A phenylalanine on a loop near the N-terminus is the most distinctive residue of this site on ATP-dependent dethiobiotin synthetase BioD from Alphaproteobacteria. Both helices of a 64-residue minibinder meet its ring.

Target sequence: MFNYKKMNSNFFLNGFFVTGTDTNIGKTIVSAVLVNKLNANYWKPIQCGKDEENLTDSQKIKNLLNLENHKIYPETYVLSNPLSPNIAAKKENVIIDLEKLKKQKIEQNKFTIVEGAGGLLVPINEKYLVIDMIKYFKLPVILVAKTELGTINHTLLSLEVLANRSQQIKGIIFVGKNHQDTIQTIKYFSKEILSCEVKVLGVINLVNKINKNNIIEFGNLIKI

Starting binder: RRKEEYEGFSREERIMHIRLFAGFIARIAKYMIEKFARGELSDEEYEEAVEIMEESIEDIEDLI

In silico complex, binder last:
């Protein structure tokens, strides 16, 4: 039976799902850039471990933004082990349940950036992958990819997965030096995979220490 | 209604947000069409979807 009061939180989420071709690809920085540019809120549903500075991705977002303008929603799962979500959950006697993710109350008429864990085919439990979570939220995808060696293969594989699962793709944000030959190659071959050329939303070249001004500057390089 | 929240937006921010709300409405409509075609769209889902779309239209009106 449908409870009218509890229905609308995550049933139709207004936002983008940020995913990557791999772990440690720059998803969190790209997410901060998008949150700032779009005057959006942020949600990382599943956190596994902390970085070298002992920070979660949500804590990194808090450090990069003026929080007066953005809600940082609590993670539904915070796992201590920096492992694939399914393994970390098993080690910690946690069952990751997609229905529990839907219970997070999110403002539907304000744009929300939802950041994934790892890449598209990463298991979140014994039954589902990250891409199944994306389908569950019905969100268009922003794919984060490197410009460095190996990215053509990994990016086209990610596009194949998204296309075969009928996931809406907003576009790609590249992280790294602006290697035009690499980017043009990905665009060219994406036409066969997607039946249209993939949109490149921008190219961001990260620096050693990223501050709030960098987030603003990177936003000027992104076209949504 | 969120008209006061939008008064500080630049023209470019307003246009960008109008486009984002329009895209959201289109995704809801597509979901409803797909469920209707499969005979899976309940009256409750229909009413929920319409309410969300109407709220999003009000946001667009406030941005204009």
């Amino acid at each position: 039976m449908f409870n009218y009061k509890k229905m609308n939180s995550n049933f139709f989420l207004n936002g983008f799902f940020v995913t990557g071709t791999d772990t440690n690809i720059g998803k969190t920085i790209v997410s901060a850039v998008l949150v700032n540019k779009l005057n959006a809120n942020y949600w990382k549903p599943i956190q596994c471990g902390k970085d070298e500075e002992n920070l979660t991705d949500s804590q990194k977002i808090k450090n990069l933004l003026n929080l007066e303008n953005h809600k940082i929603y609590p993670e539904t799962y915070v796992l201590s082990n920096p492992l694939s979500p399914n393994i970390a959950a098993k080690k910690e006697n946690v069952i990751i349940d997609l229905e529990k993710l839907k219970k997070q109350k999110i403002e539907q008429n304000k744009f929300t950036i939802v950041e994934g864990a790892g890449g598209l085919l990463v298991p979140i439990n014994e039954k589902y992958l990250v891409i199944d979570m994306i389908k569950y939220f019905k969100l268009p995808v922003i794919l984060v990819a490197k410009t460095e060696l190996g990215t053509i293969n990994h990016t086209l594989l990610s596009l194949e997965v998204l296309a075969n699962r009928s996931q809406q793709i907003k576009g790609i944000i590249f992280v790294g030096k602006n290697h035009q030959d690499t980017i043009q190659t990905i665009k060219y071959f994406s036409k066969e995979i997607l039946s249209c050329e993939v949109k490149v939303l921008g190219v961001i070249n990260l620096v050693n220490k990223i501050n709030k001004n960098n987030i603003i500057e990177f936003g000027n390089l992104i076209k949504i | 209604r969120r008209k006061e929240e939008y008064e500080g937006f630049s023209r470019e921010e307003r246009i960008m947000h109008i486009r984002l709300f329009a895209g959201f409405i289109a995704r809801i409509a597509k979901y409803m069409i797909e469920k209707f075609a499969r005979g899976e769209l309940s009256d409750e889902e229909y009413e929920e979807a319409v309410e969300i779309m109407e709220e999003s239209i009000e946001d667009i009106e406030d941005l204009i």

Every structure here is predicted, and every effect on binding is computed from those structures rather than measured. Each round mutates the best binder so far, called the baseline.

## Round 1: I28W

Binder I28, in helix 1, rests against that phenylalanine, target F12. The prediction for I28W is a large regression from the baseline. The variant cannot be placed reliably on the target, perhaps because tryptophan is too bulky for the space beside F12.

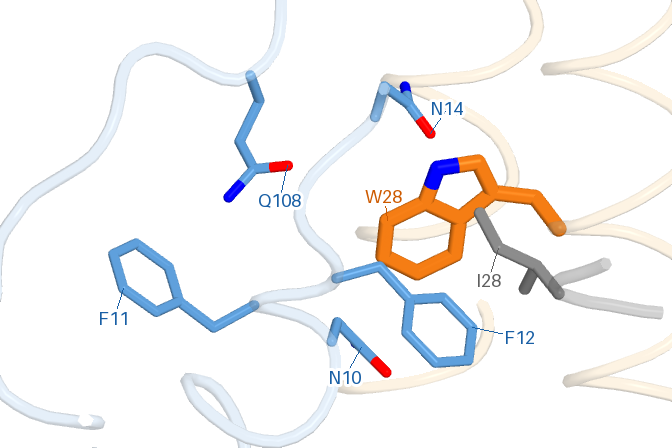
I28W near target F11, F12 and N14, with the old side chain gray, the new one orange and target residues blue. Only one of the repeated predictions is pictured each time, with dashes for its possible hydrogen bonds; the discussion ignores those that don't recur across predictions.

## Round 2: F24N/Y31Q/D59L

In helix 1, F24 touches target F12, L13 and N14, and Y31 touches target F11, F12 and K138. D59, in helix 2, grazes target N109. The variant is expected to bind on par with the baseline, which stays.

The binder shifts. Its N24 hydrogen-bonds to target N14 and the L13 backbone, Q31 bonds to the target K138 backbone, and L59 meets target N109. New polar contacts may offset lost aromatic packing.

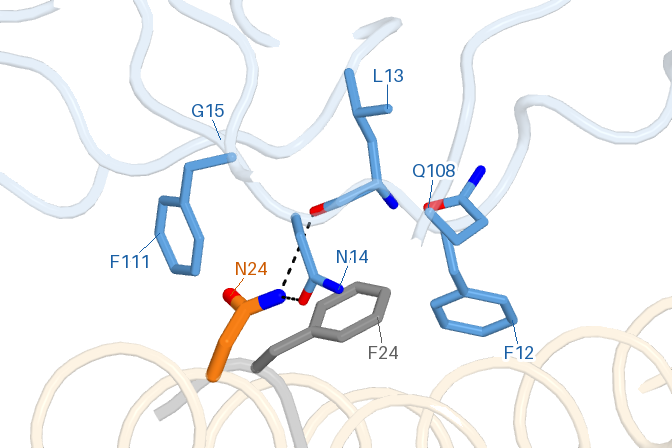
F24N beside target F12, L13, N14 and F111.

## Round 3: H17L

H17, in helix 1, lies against target L38 and hydrogen-bonds to its backbone. The H17L complex is predicted to hold together more tightly, and this variant becomes the baseline.

Leucine gives up the hydrogen bond but touches both target L38 and F111, and binder F21 also reaches F111. A nonpolar side chain seems to suit this hydrophobic patch.

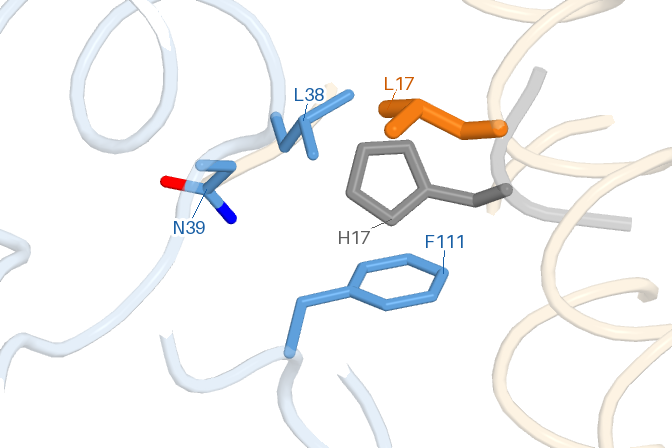
H17L beside target L38, N39 and F111.

## Round 4: E5D/I33V

Binder loop residue E5 hydrogen-bonds to target N39, touches N69 and forms a salt bridge with K110. I33, in helix 1, has no lasting target contact. For E5D/I33V, predicted binding deteriorates.

D5 retains only a backbone hydrogen bond with target N39, and binder R2 loses its salt bridge to target E107. The shorter acid is the likelier cause, though this pair cannot establish that.

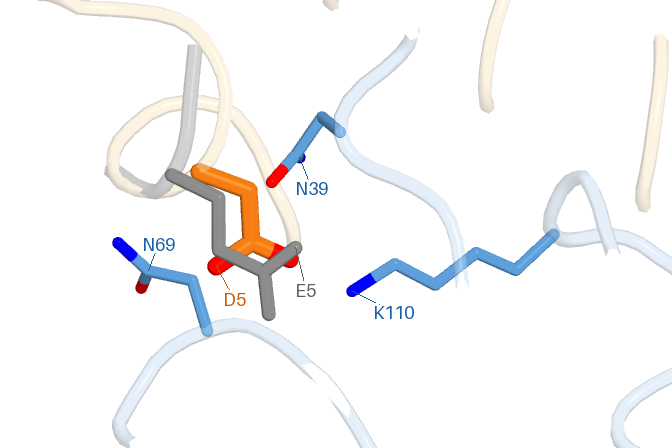
E5D beside target N39, N69 and K110.

## Round 5: F24D/E44D

Binder F24 covers target F12, L13 and N14, while E44, in helix 2, has no consistent partner in this baseline. Computationally, F24D/E44D binds far less favorably than the baseline.

No dependable arrangement of the complex emerges. A plausible reason is the cost of stripping water from a charged aspartate where an aromatic ring used to sit.

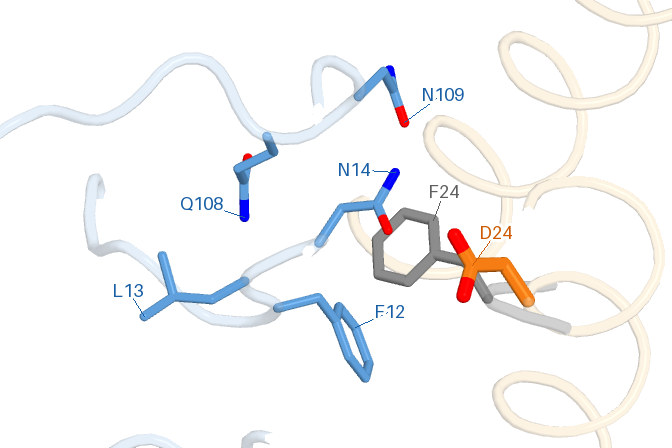
F24D laid onto the baseline pose, near target F12, L13 and N14.

## Round 6: E5D

E5D now comes alone, shortening the glutamate that reaches target N39, N69 and K110. Relative to the baseline, it is predicted to bind worse.

D5 only brushes target N39, and binder R2 again loses target E107 and K110. I33V is therefore not needed for the decline in round 4. Aspartate keeps the charge but apparently lacks the reach in this baseline.

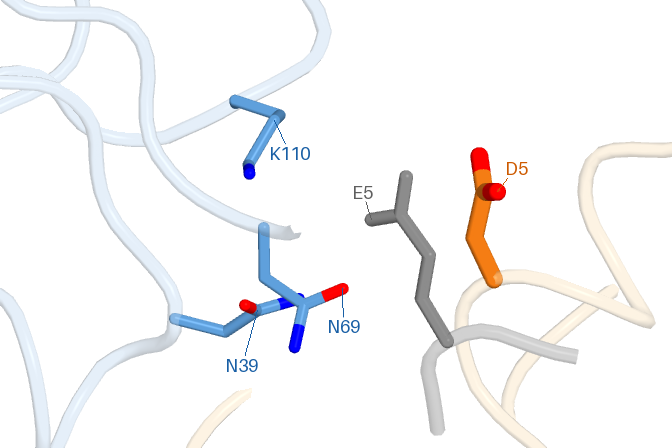
E5D with target N39, N69 and K110.

## Round 7: R2H/S56A

Binder loop residue R2 pairs with target E107 but also lies against the similarly charged K110. S56, in helix 2, skims target N109. The computed result for R2H/S56A is essentially no change, so the baseline stands.

H2 hydrogen-bonds to target E107 and still touches K110, while A56 remains marginal. Losing a salt bridge may be balanced by easing repulsion.

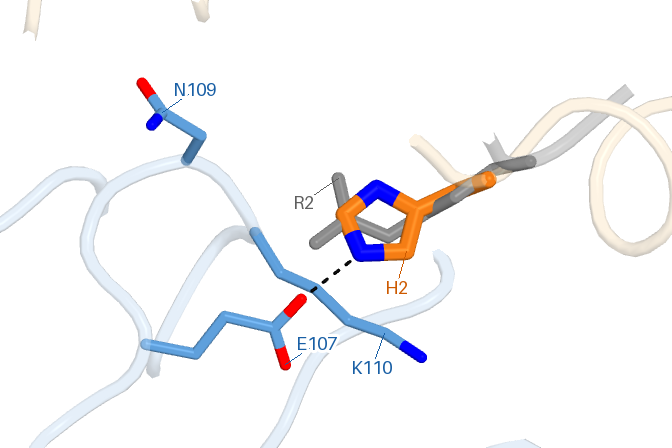
R2H beside target E107, N109 and K110.

## Round 8: F9W/I52N/E55G

Binder loop residue F9 touches target N39. In helix 2, I52 contacts target F12 and Q108, and E55 contacts target N109. The triple variant is expected to bind far more weakly than the baseline.

Its position on the target is uncertain. Losing hydrophobic packing against target F12 is one possible cause, but the three mutations cannot be separated here.

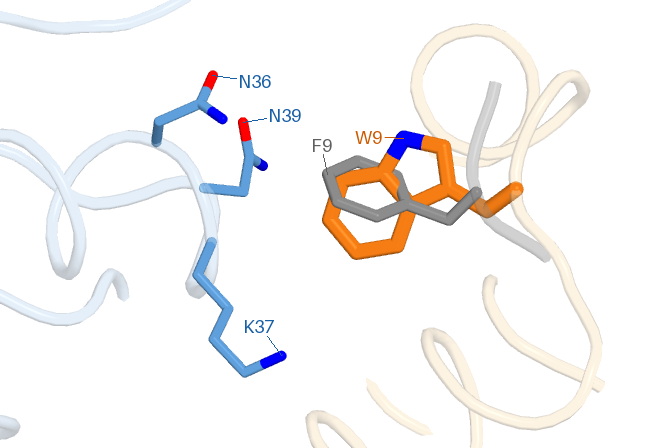
F9W laid onto the baseline pose, near target N36, K37 and N39.

## Round 9: A49R/I52V

A49 and I52, both in helix 2, sit against target F12, with I52 also touching Q108. The A49R/I52V complex is predicted to be much less tight than the baseline.

Again there is no reliable pose to inspect. Valine is a modest change, so a long, charged arginine crowding target F12 is the more natural suspect.

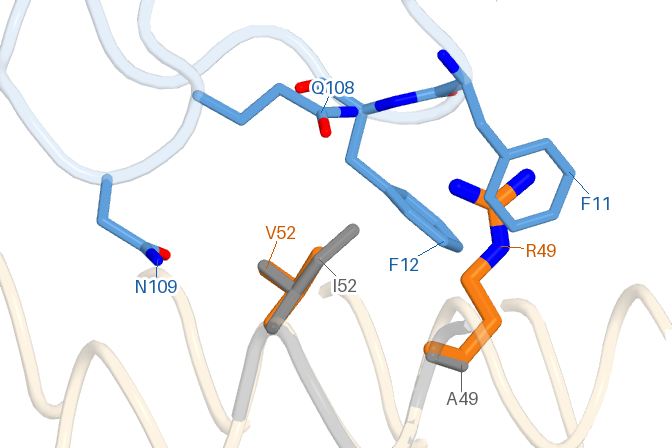
A49R/I52V laid onto the baseline pose, near target F11, F12 and Q108.

## Round 10: E5D/D59G

Binder E5 engages target N39, N69 and K110, whereas D59 hardly reaches target N109. For E5D/D59G, modelled binding improves, and both mutations enter the baseline.

D5 makes a backbone hydrogen bond with target N39. Binder Y6 gains target N39 and F21 gains target N14 and N109, although M16 loses its packing. Since E5D alone is unfavorable, D59G appears to make the difference in this pairing. Glycine scarcely touches the target, so its own contacts do not explain why.

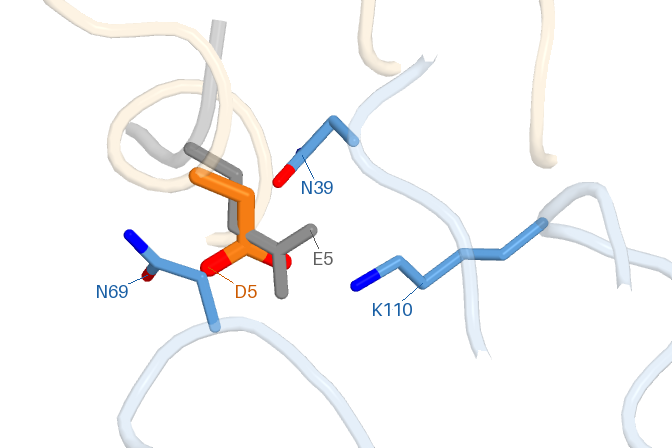
E5D near target N39, N69 and K110.

## Round 11: L17Q/F24Y

Binder L17 lies on target L38 and F111, and F24 on target F12, L13 and N14. Relative to the baseline, L17Q/F24Y is predicted to bind far worse.

In a shifted pose, Q17 hydrogen-bonds to the target L38 backbone, and Y24 to target Q108 and the F12 backbone. These bonds apparently fail to repay the loss of leucine's packing and of the D5 and Y6 contacts with target N39.

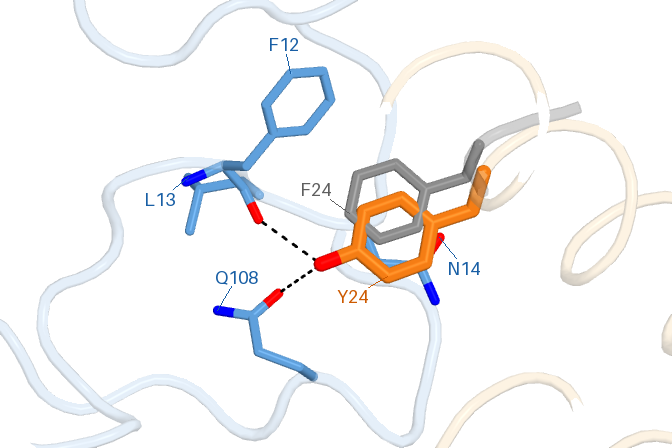
F24Y beside target F12, L13, N14 and Q108.

## Round 12: F24S/I52T/S56A

Binder F24 still covers target F12 through N14. I52 now touches target F11 and Q108, and S56 hydrogen-bonds to the Q108 backbone. Computationally, the triple variant binds more favorably, and it becomes the baseline.

S24 hydrogen-bonds to target N14. T52 fits against target F12, L13 and Q108 and makes a backbone hydrogen bond with N14, while A56 has little contact. Binder R27 gains a bond to the target L13 backbone. Together, the smaller side chains may let the helices settle against this loop.

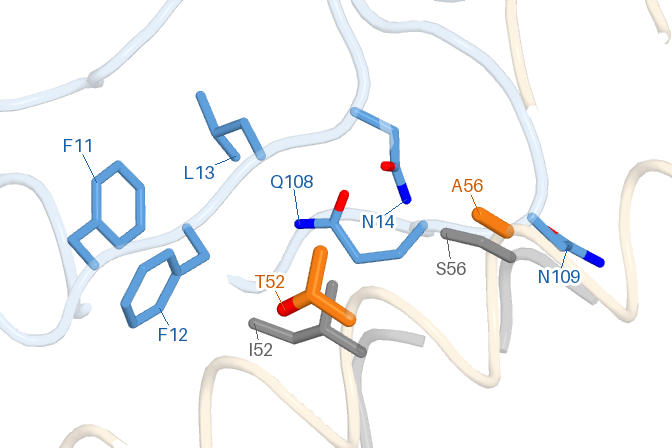
I52T/S56A beside target F12, L13, N14 and Q108.

## Round 13: F9W

F9, in the binder's opening loop, leans on target N39. The prediction for F9W alone is an improvement on the baseline, and it is carried forward.

The larger ring spans target L38 and N39, and binder Y6 gains a hydrogen bond to N39. Broader packing is the likely benefit. This points toward the other mutations in round 8, although the baseline has since changed.

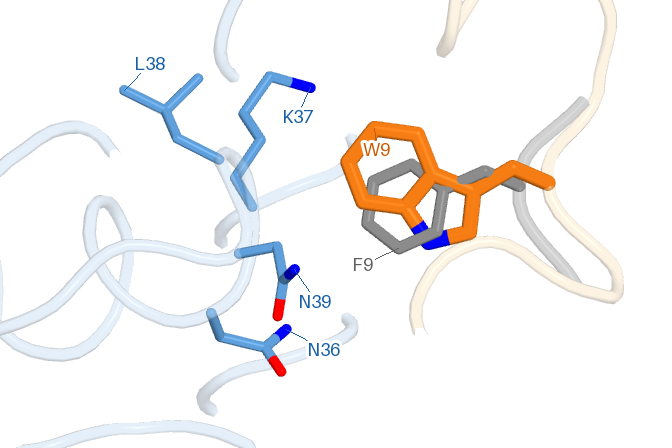
F9W beside target K37, L38 and N39.

## Round 14: M16Y/Y31W

In helix 1, M16 contacts target L38 and I224, and Y31 contacts target F12 and K138. M16Y/Y31W is expected to show much weaker binding than the baseline.

Y16 trades that hydrophobic packing for contact with target K37 and a hydrogen bond to the I224 backbone. W31 keeps the same partners, but binder L20 loses target F16. The added bulk may disturb the seating of the helix, with either mutation responsible.

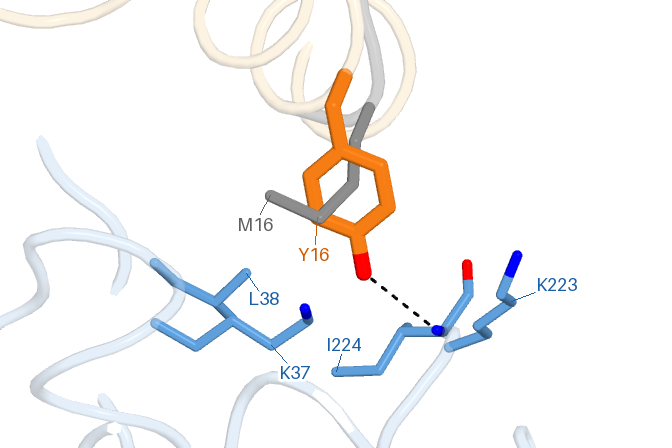
M16Y beside target K37, L38 and I224.

## Round 15: R2H/E55G

Binder R2 forms a salt bridge with target E107 close to the positive K110, and E55 touches target Q108 and bonds to its backbone. The R2H/E55G complex is predicted to be tighter, and both mutations join the baseline.

H2 rests on target K110, and G55 makes little contact. Binder D5 gains a salt bridge to K110, and the A56 backbone bonds to that of target Q108. Removing arginine may ease repulsion while glycine permits a closer approach, but neither effect is isolated.

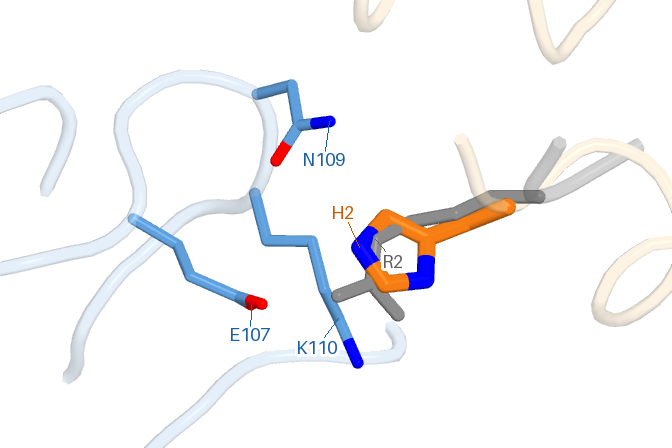
R2H near target E107, N109 and K110.

## Round 16: M16Q/S24H/E51H

Binder M16 touches target K37, L38 and I224, S24 hydrogen-bonds to target N14, and E51, in helix 2, grazes target Q108. For this variant, predicted binding deteriorates.

Q16 holds no steady contact, and H51 stays peripheral. H24 reaches target N14, G15, F16 and F111, while binder L20 loses F16 and L38. Histidine's new contacts seem not to cover the lost hydrophobic packing.

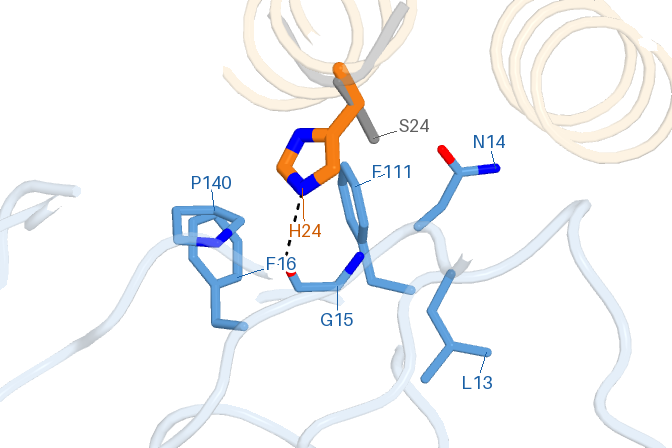
S24H beside target N14, G15, F16 and F111.

## Round 17: R27V

R27, in helix 1, hydrogen-bonds to the backbones of target L13 and K138 and lies against P140. Computationally, R27V binds far less favorably than the baseline.

Valine barely reaches target K138 and Q168, and binder H2 and D5 lose contacts too. Arginine's length and hydrogen-bond donors likely anchor the helix across two target loops, which a short nonpolar side chain cannot do.

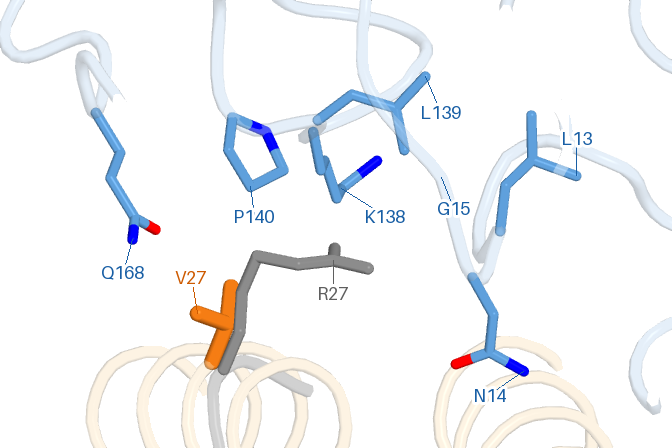
R27V beside target L13, K138, P140 and Q168.

## What this target wants

The best design overall comes from round 15 and carries R2H/E5D/F9W/H17L/F24S/I52T/E55G/S56A/D59G. It is predicted to bind far better than the start, with a confidently modelled interface.

Final binder: RHKEDYEGWSREERIMLIRLFAGSIARIAKYMIEKFARGELSDEEYEEAVETMEGAIEGIEDLI

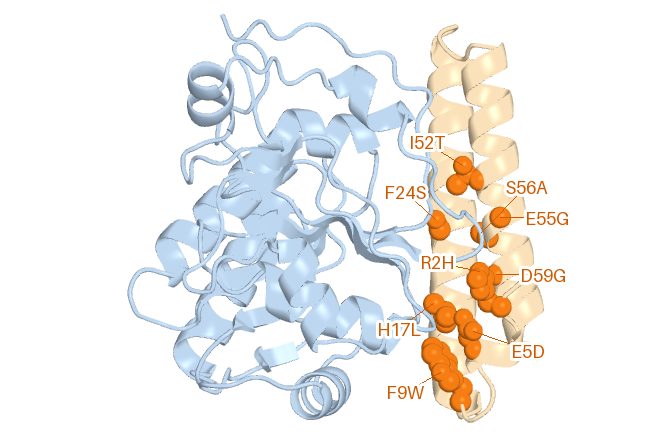
The final complex, with the target pale blue, the binder pale orange and side chains that differ from the start as orange spheres.

The predictions favor a hydrophobic face on helix 1, where M16, L17, L20 and F21 together cover target L38, F16, F111 and I224. Single mutations give the clearest support to leucine at binder position 17, tryptophan at 9, arginine at 27 and isoleucine over tryptophan at 28.

Evidence from combined mutations is less direct. It favors small polar residues at binder positions 24 and 52 beside target N14, alanine at 49 against target F12, and small residues at 55, 56 and 59 near target Q108 and N109. Near target K110, it favors histidine at 2 and an acid at 5, with aspartate helping only in company with G59.

The predictions argue against crowding target F12, placing a charge at binder position 24, shortening R27, or exchanging hydrophobic packing at 16 and 17 for polar groups.